Student: The target is a nucleotidyltransferase from Actinomycetes: MPQIIDAPVDVELTSDGDPRAFVWNRFEHTVIGQPQAVFKRTRWWENAGSPTRIDTELWRLDASRGGEEQRRYDLRRGADGTWTLALDWG

The starting antibody Fv, with its heavy chain (HC) and light chain (LC) each numbered sequentially, is: VH: EVQLVQSGAEVKKPGSSVKVSCKASGGTFSRDAISWVRQAPGQGLEWMGGINLFLGRTNYAQKFQGRVTITADESTSTAYMELSSLRSEDTAVYYCARLDVLSEIPEYSWGQGTLVTVSS VL: NFMLTQPHSVSESPGKTVTISCTRSSGSILLIVIYWYQQRPGSAPTTVIYRDDQRPSGVPDRFSGSIDSSSNSASLTISGLKTEDEADYYCQSRDLSRFVTVFGGGTKLTVL

Folding the sequences together gives this model.
């Protein structure tokens, strides 16, 4: 079962806007392999009845905090551009 | 157990360029992040930029953007820092510092430093 | 981006305890990881604390690190102060969103 984290994180992006590193729980995590954009943006006309959260991104990726072990995480980018570590899939 | 050996001291004229090398031995160079840090006489440490060989990214401090170029040669396990348009204020000891990006203990190993003197 | 601010100098007598602060200028100290370096005169820096409060092998346990969110700062504490601890001390972190490394201005520790 994934664990809900919902904690703010600082995220390093590639030039293409893909997450490739973040800080969580006092560790720097390095993204391994290709992150997947699960959800990048809600079109504003589809959310016209909701004045909040016009643009969001949800990324699923594997990351290592050091050593050989990796864990799968979801990172979310809110409309204000801030990043949240949403889920730890293990 | 990683050792960093830097090139020797240099004396340069204003307006010229300098290229300092940093050869790593031991470890796995392709996993390394190499930072370049300088220290003017009597001053603190000043980060200039770095190259992350594992992630394939080069970053520069805004102060040095346009004057500094950081590269690496994986076949010789050597990183380079080139600073152009030298001024007397660029007189400093230049250090390379190395980190294994995948290590559980993320501590830098430092080179011995390279004195660059810019004088007219 | 942010700066890390340290006192310019601190001094204390042998056997006593000294604390060196490292304050983040903007944004939360909790979002970054702090490293501490010792630099003796004429030498390259060496790591004395990594990941806020961890000691590398060979660093005496009288060196300790901490984070205080209320003051938005990190601290390096040296107990049982010895004359060989006289050095410059730097805190350092990274600003991932701006792809830069940030050093504190350094603190000169004098052991009287």
């Amino acid at each position: 079962m994934p664990q809900i984290i919902d904690a703010p994180v600082d995220v390093e992006l590639t030039s293409d806007g893909d997450p490739r590193a973040f800080v969580w729980n006092r560790f720097e995590h390095t993204v391994i392999g290709q992150p997947q954009a699960v959800f990048k943006r809600t079109r504003w006309w589809e959310n016209a009845g909701s004045p909040t959260r016009i643009d969001t991104e949800l990324w699923r990726l594997d990351a290592s905090r050091g050593g050989e072990e990796q864990r799968r995480y979801d990172l979310r980018r809110g409309a204000d551009g801030t990043w949240t570590l949403a889920l730890d899939w293990g | 157990e990683v050792q960093l050996v830097q090139s020797g001291a240099e004396v340069k004229k204003p307006g010229s360029s300098v290229k300092v090398s940093c050869k790593a031995s031991g470890g796995t160079f392709s996993r390394d992040a190499i930072s370049w840090v300088r220290q003017a006489p009597g001053q603190g440490l000043e980060w200039m930029g770095g190259i992350n060989l594992f992630l394939g990214r080069t970053n520069y401090a805004q102060k040095f953007q346009g004057r500094v170029t950081i590269t690496a040669d994986e076949s010789t396990s050597t990183a380079y820092m080139e600073l152009s348009s030298l001024r007397s204020e660029d007189t400093a000891v230049y250090y390379c510092a190395r980190l294994d990006v995948l290590s559980e203990i993320p501590e830098y190993s430092w080179g011995q430093g390279t004195l660059v003197t810019v004088s007219s | 981006n942010f700066m890390l601010t340290q006192p310019h100098s601190v001094s204390e007598s042998p056997g006593k305890t000294v604390t060196i602060s490292c304050t983040r200028s903007s944004g939360s100290i909790l979002l970054i990881v702090i490293y501490w370096y010792q630099q003796r005169p004429g030498s390259a820096p060496t790591t004395v604390i990594y990941r806020d409060d961890q000691r590398p092998s060979g660093v005496p346990d009288r060196f300790s690190g901490s984070i205080d969110s209320s003051s938005n700062s990190a601290s390096l504490t040296i107990s049982g102060l010895k004359t060989e601890d006289e050095a410059d001390y730097y805190c350092q972190s990274r600003d991932l969103s701006r792809f830069v490394t940030v050093f504190g201005g350094g603190t000169k520790l004098t052991v009287l």

Tutor: All structures and binding effects here come from a computer model, not from measurement.

Student: What happens with LC Val33 to Leu together with LC Leu96 to Ile?

Tutor: LC Val33 rests against target Arg26 and Glu28, and LC Leu96 against target Asp10, Glu12, Phe22 and Val23. The predicted effect is neutral, so the start remains the working design. LC Leu33 adds target Val23 and Phe27, while LC Ile96 trades Val23 for Ala21 and Glu28. These similar side chains seem merely to redistribute the packing.

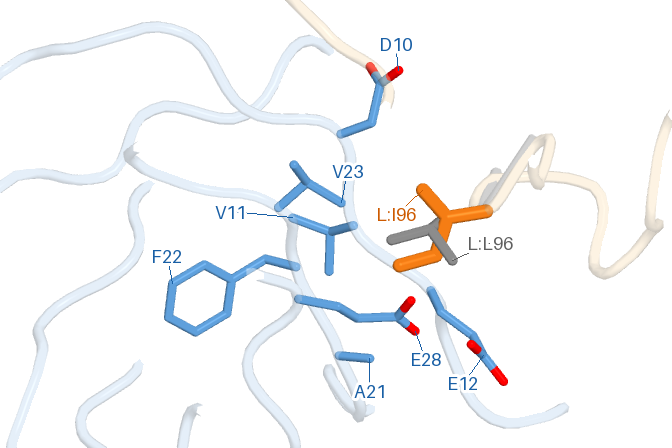
LC Leu96 (gray) to Ile (orange), with target residues including Asp10, Glu12 and Phe22 in blue. Only one of the repeated predictions is pictured each time, with dashes for its possible hydrogen bonds; the description keeps to bonds found in a majority of the models.

Student: And LC Arg94 to Asn?

Tutor: This CDR-L3 arginine forms salt bridges with target Glu12 and Glu28. The mutant is far less likely to bind, by the model, which finds no reliable pose. A short, neutral amide presumably cannot replace a long cation between two carboxylates.

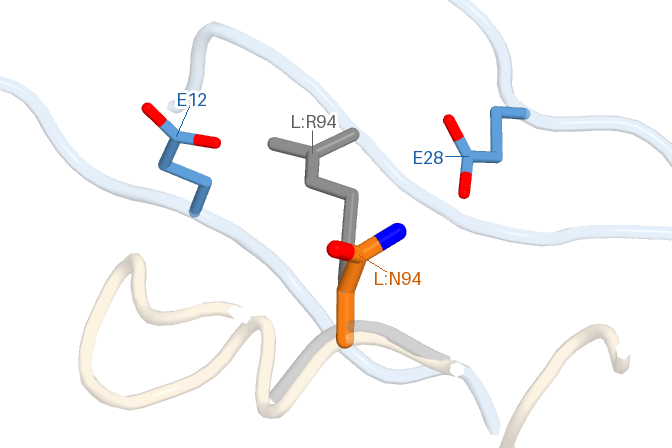
LC Arg94 to Asn, beside target Glu12 and Glu28.

Student: What about LC Phe99 to Gly, in the same loop?

Tutor: The ring lies against target Glu12 and Leu13. The predicted effect is positive, and this becomes the working design. Glycine only grazes Glu12, but LC Leu96 gains target Ala21, and LC Asp95 no longer sits near the like-charged target Asp10. Removing the ring may let the loop settle more comfortably.

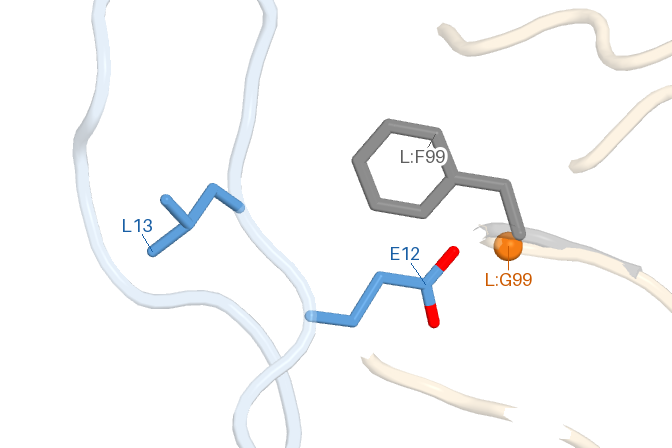
LC Phe99 to Gly, with target Glu12 and Leu13.

Student: How does LC Asp52 to Thr fare?

Tutor: This CDR-L2 aspartate makes a salt bridge with target Arg26. Here the predicted effect is negative. Threonine hardly reaches Arg26, which also loses its hydrogen bonds to the backbones of LC Leu30 and Ile32. LC Asp53 takes over the salt bridge, so the placement of the charge probably matters as well as its presence.

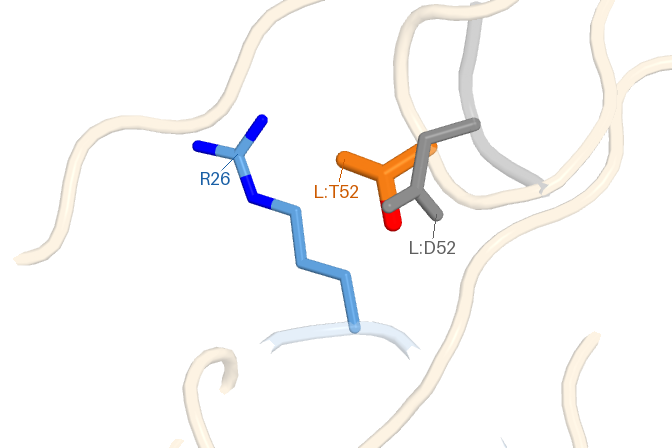
LC Asp52 to Thr, next to target Arg26.

Student: What does HC Arg57 to Phe do?

Tutor: In the working design, this CDR-H2 arginine just brushes target Thr14 and Ser15. The predicted effect is strongly negative, and no dependable complex emerges. Such slight contacts do not explain so large a drop.

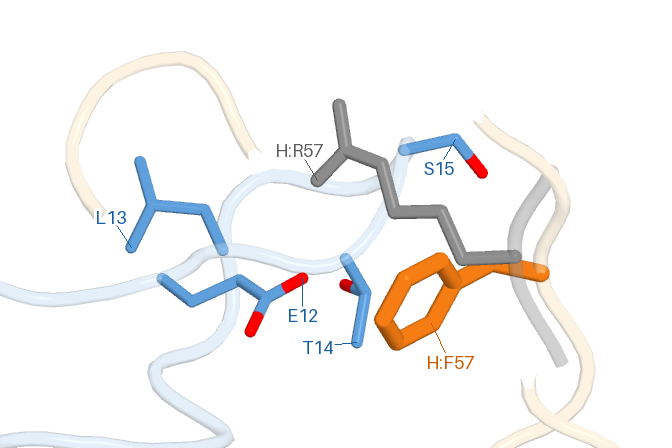
HC Arg57 to Phe, near target Glu12, Leu13, Thr14 and Ser15.

Student: Suppose HC Val101 to Gln is paired with HC Glu104 to Tyr?

Tutor: These CDR-H3 residues touch target Thr30 and Gly67, respectively. By the model, binding becomes less likely. The glutamine only skims target Glu28, the tyrosine finds no steady partner, and HC Leu102 loses its backbone hydrogen bond to Gly67. The loop may shift, though neither substitution can be blamed alone.

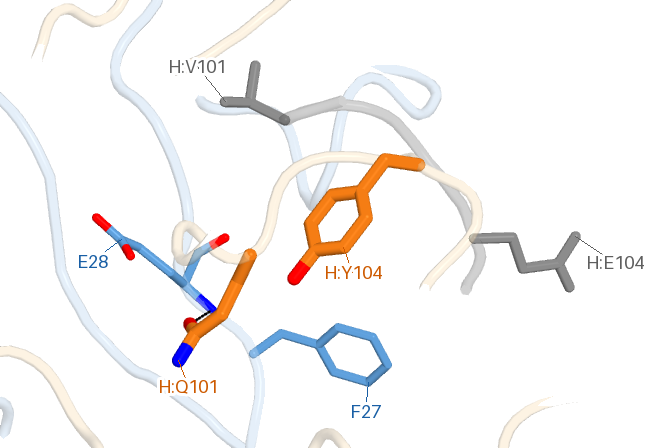
HC Val101 to Gln and HC Glu104 to Tyr, with target Phe27 and Glu28.

Student: And LC Arg94 to Gln?

Tutor: The arginine still bridges target Glu12 and Glu28. This mutant is much less likely to bind, by the model, and cannot be placed with confidence. Glutamine is longer than asparagine yet also falls short, which suggests the missing charge matters.

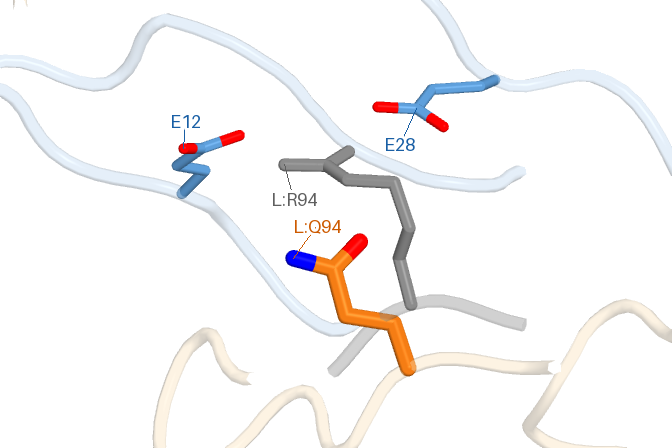
LC Arg94 to Gln, with target Glu12 and Glu28.

Student: What comes of HC Leu102 to Ile?

Tutor: Its backbone hydrogen-bonds to the backbone of target Gly67. The predicted effect is negative. That bond survives, and isoleucine even adds contact with target Thr30, so the contacts offer no explanation. Branching close to the backbone might suit this loop poorly.

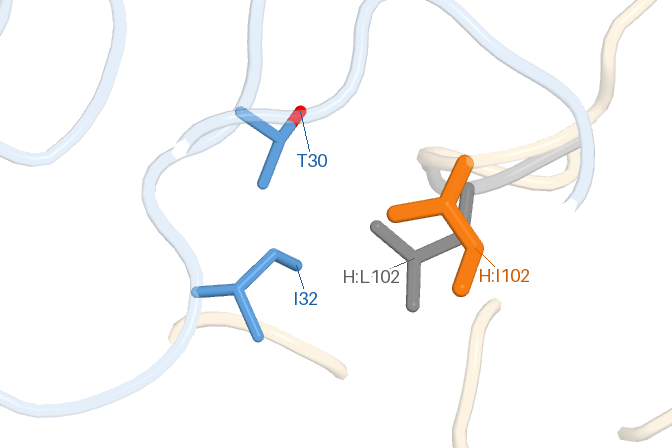
HC Leu102 to Ile, near target Thr30 and Ile32.

Student: How about HC Arg57 to Phe combined with LC Leu30 to Glu?

Tutor: HC Arg57 lightly touches target Thr14 and Ser15, while LC Leu30, in CDR-L1, bonds through its backbone to target Arg26. The pair makes binding more likely, by the model, and both enter the working design. HC Phe57 lies against target Arg20, and LC Glu30 keeps the backbone bond.

Since the phenylalanine alone fares so badly, the glutamate appears to make the difference in this pairing, perhaps by adding negative charge near Arg26. It shows no new salt bridge, however, and is not tested alone.

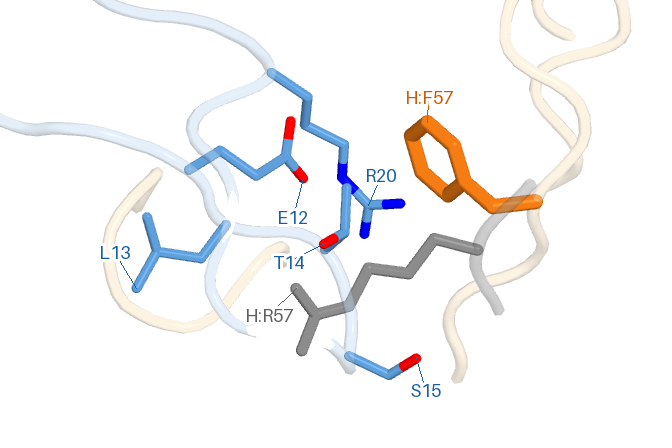
HC Arg57 to Phe, with target residues including Thr14, Ser15 and Arg20.

Student: What about LC Val33 to Phe?

Tutor: This CDR-L1 valine now nestles against target Val23 and Arg26. The substitution has a large negative predicted effect, leaving no trustworthy pose. A rigid ring is probably too bulky here, although leucine is tolerated in the earlier double mutant.

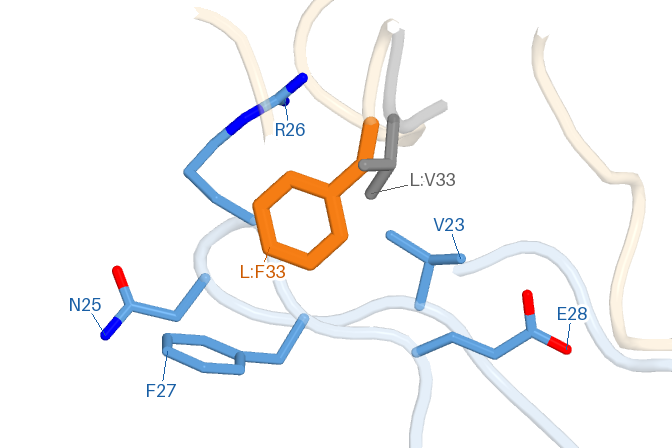
LC Val33 to Phe, among target Val23, Asn25, Arg26, Phe27 and Glu28.

Student: And HC Leu55 to His?

Tutor: This CDR-H2 leucine contacts target Arg20 and Thr30. The predicted effect is positive, so histidine joins the working design. It stays against Arg20 and hydrogen-bonds to the backbone of target Val31. Nearby, Thr30 gains a bond to the HC Val101 backbone and contact with HC Leu102, though HC Asn59 loses a bond to target Glu12. A polar ring plausibly helps by satisfying an exposed backbone group on the target strand.

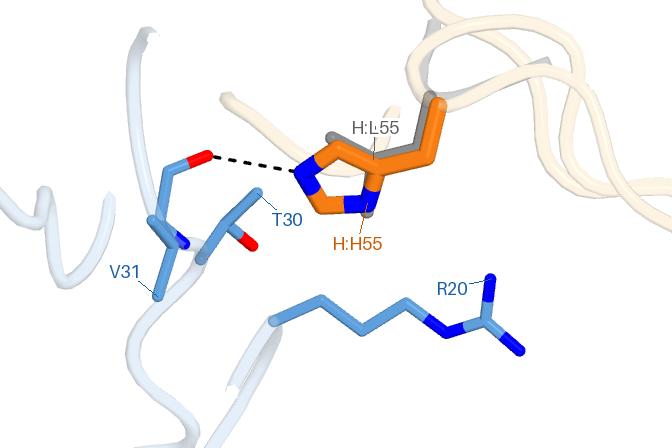
HC Leu55 to His, with target Arg20, Thr30 and Val31.

Student: What follows from HC Leu102 to Ala plus LC Arg94 to Tyr?

Tutor: The leucine touches target Thr30 and bonds to Gly67, and the arginine pairs with target Glu12 and Glu28. Binding is far less likely, by the model, with no convincing arrangement of the complex. Losing the arginine could be enough, judging by its other replacements, but alanine's share cannot be separated.

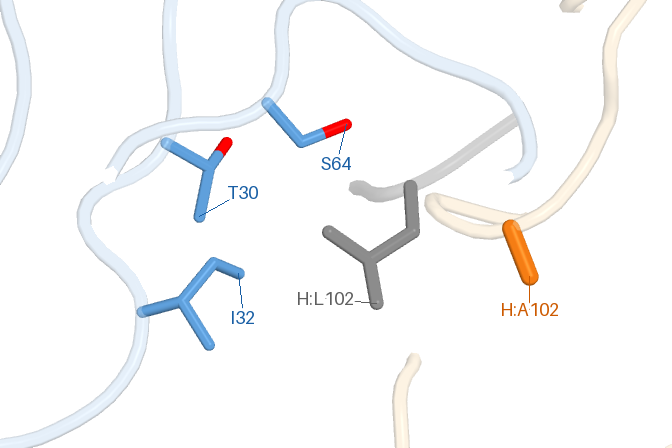
HC Leu102 to Ala, near target Thr30, Ile32 and Ser64.

Student: How does HC Phe57 to His compare?

Tutor: Phenylalanine leans on target Arg20. The predicted effect is neutral, and phenylalanine stays. Histidine preserves that packing and adds a hydrogen bond to Arg20, so either ring seems adequate in this background.

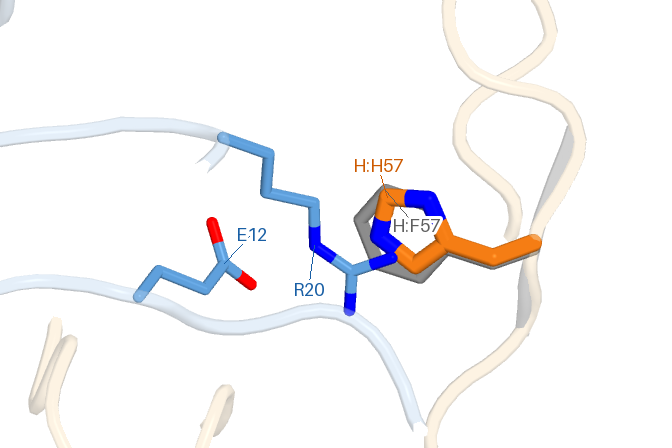
HC Phe57 to His, beside target Glu12 and Arg20.

Student: And LC Val33 to Ile?

Tutor: Valine touches target Val23 and Arg26. By the model, the mutant is about as likely to bind, so valine remains. Isoleucine keeps both contacts and reaches target Phe27. There is apparently room for an extra carbon, but little reward for it.

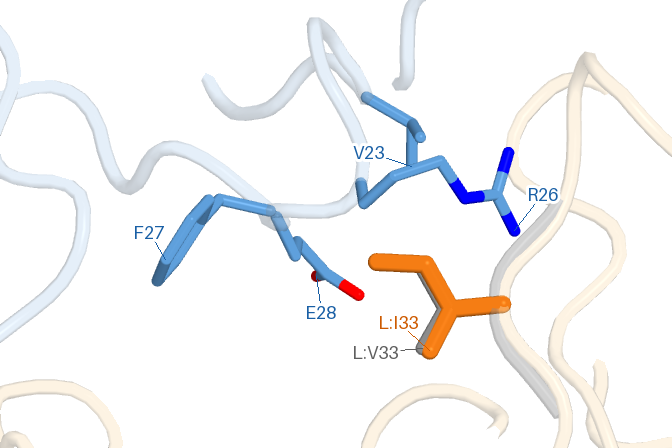
LC Val33 to Ile, with target Val23, Arg26, Phe27 and Glu28.

Student: What does HC Val101 to Leu do?

Tutor: This valine hydrogen-bonds to target Thr30 through its backbone. Predicted binding is essentially unchanged, and the working design stands. Leucine makes the same bond, which probably depends little on which aliphatic side chain is present. Target Arg20 gains a hydrogen bond with HC His55 but also lies near the positive LC Arg94, changes that may offset each other.

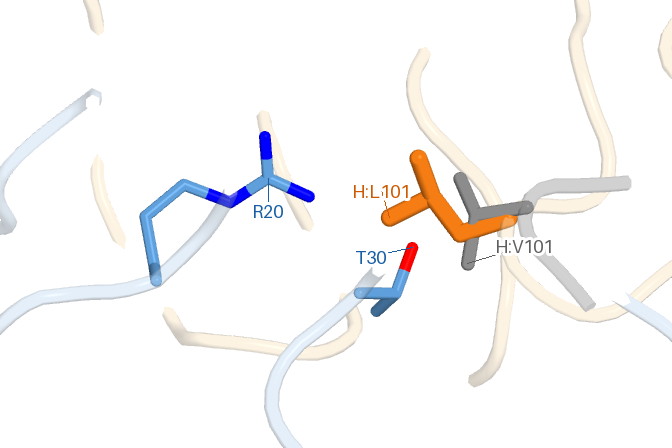
HC Val101 to Leu, near target Arg20 and Thr30.

Student: What about HC His55 to Tyr with HC Leu102 to Val?

Tutor: The histidine contacts target Arg20 and the Val31 backbone, and the leucine contacts target Thr30 and the Gly67 backbone. Together the substitutions have a negative predicted effect. Both hydrogen bonds persist, but tyrosine packs against Thr30 instead of Arg20, and valine loses Thr30. HC Phe54 also leaves target Thr30 and Ile32, and HC Val101 loses its bond. The larger ring may displace its neighbors, or valine may share isoleucine's branching problem; this mutant cannot distinguish the two.

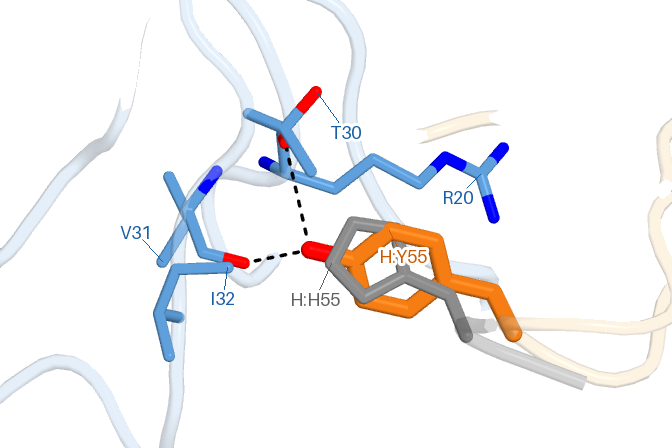
HC His55 to Tyr, with target Arg20, Thr30, Val31 and Ile32.

Student: And LC Ile29 to Leu?

Tutor: This CDR-L1 residue makes only glancing contact with target Arg26. The predicted effect is neutral, so isoleucine is kept. Leucine is equally peripheral, which probably explains why the swap matters so little.

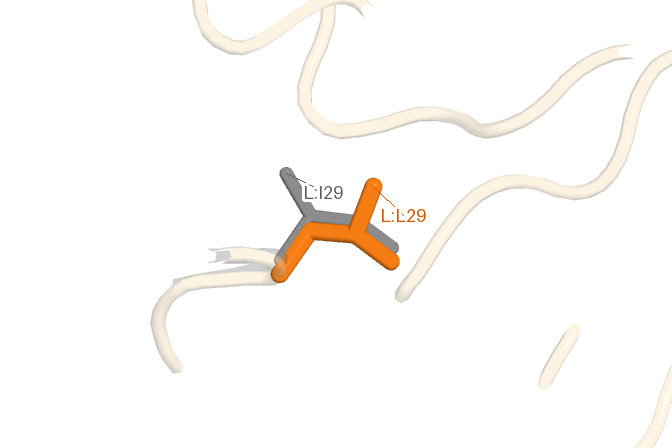
LC Ile29 to Leu, with no target residue close enough to be drawn.

Student: What happens with LC Leu96 to Thr?

Tutor: Leucine spreads across target Asp10, Glu12, Ala21, Phe22 and Val23. The model rates this mutant less likely to bind. Threonine touches only target Asp10, Val11 and Glu12, and LC Arg94 loses its salt bridge to target Glu28, although LC Tyr35 gains a hydrogen bond there. A small polar side chain seems unable to cover the hydrophobic patch.

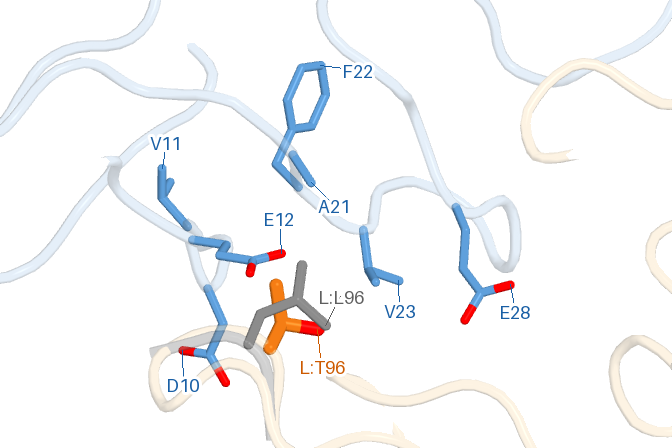
LC Leu96 to Thr, with target residues including Asp10, Glu12, Ala21, Phe22 and Val23.

Student: Which design ranks highest overall?

Tutor: The one carrying HC Leu55 to His, HC Arg57 to Phe, LC Leu30 to Glu and LC Phe99 to Gly. By the model, it is far more likely to bind than the start, and its interface is confidently predicted. Its sequence is: VH: EVQLVQSGAEVKKPGSSVKVSCKASGGTFSRDAISWVRQAPGQGLEWMGGINLFHGFTNYAQKFQGRVTITADESTSTAYMELSSLRSEDTAVYYCARLDVLSEIPEYSWGQGTLVTVSS VL: NFMLTQPHSVSESPGKTVTISCTRSSGSIELIVIYWYQQRPGSAPTTVIYRDDQRPSGVPDRFSGSIDSSSNSASLTISGLKTEDEADYYCQSRDLSRGVTVFGGGTKLTVL

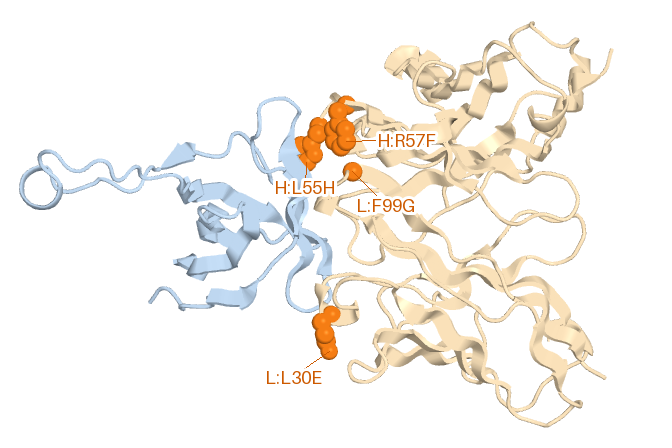
The whole final complex, with the target pale blue, the binder pale orange and side chains that differ from the start as orange spheres.

Student: So what does this target want from a binder?

Tutor: The predictions favor well-placed complementary charges: LC Arg94 between target Glu12 and Glu28, and LC Asp52 on target Arg26, which the backbones of LC Glu30 and Ile32 also hold. Around these they favor aliphatic packing, with leucine at LC 96 and valine or isoleucine at LC 33, and they prefer glycine to phenylalanine at LC 99.

On the heavy chain, they favor HC His55 bonding to the target Val31 backbone, HC Phe54 covering target Thr30 and Ile32, and HC Leu102 pairing its backbone with target Gly67. Phenylalanine or histidine at HC 57 suits target Arg20, but that is seen only alongside LC Glu30.

They argue against neutralizing LC Arg94 or LC Asp52, placing a bulky ring at LC 33, using a small polar residue at LC 96, or branching near the backbone at HC 102. Extra contacts alone do not reliably improve predicted binding.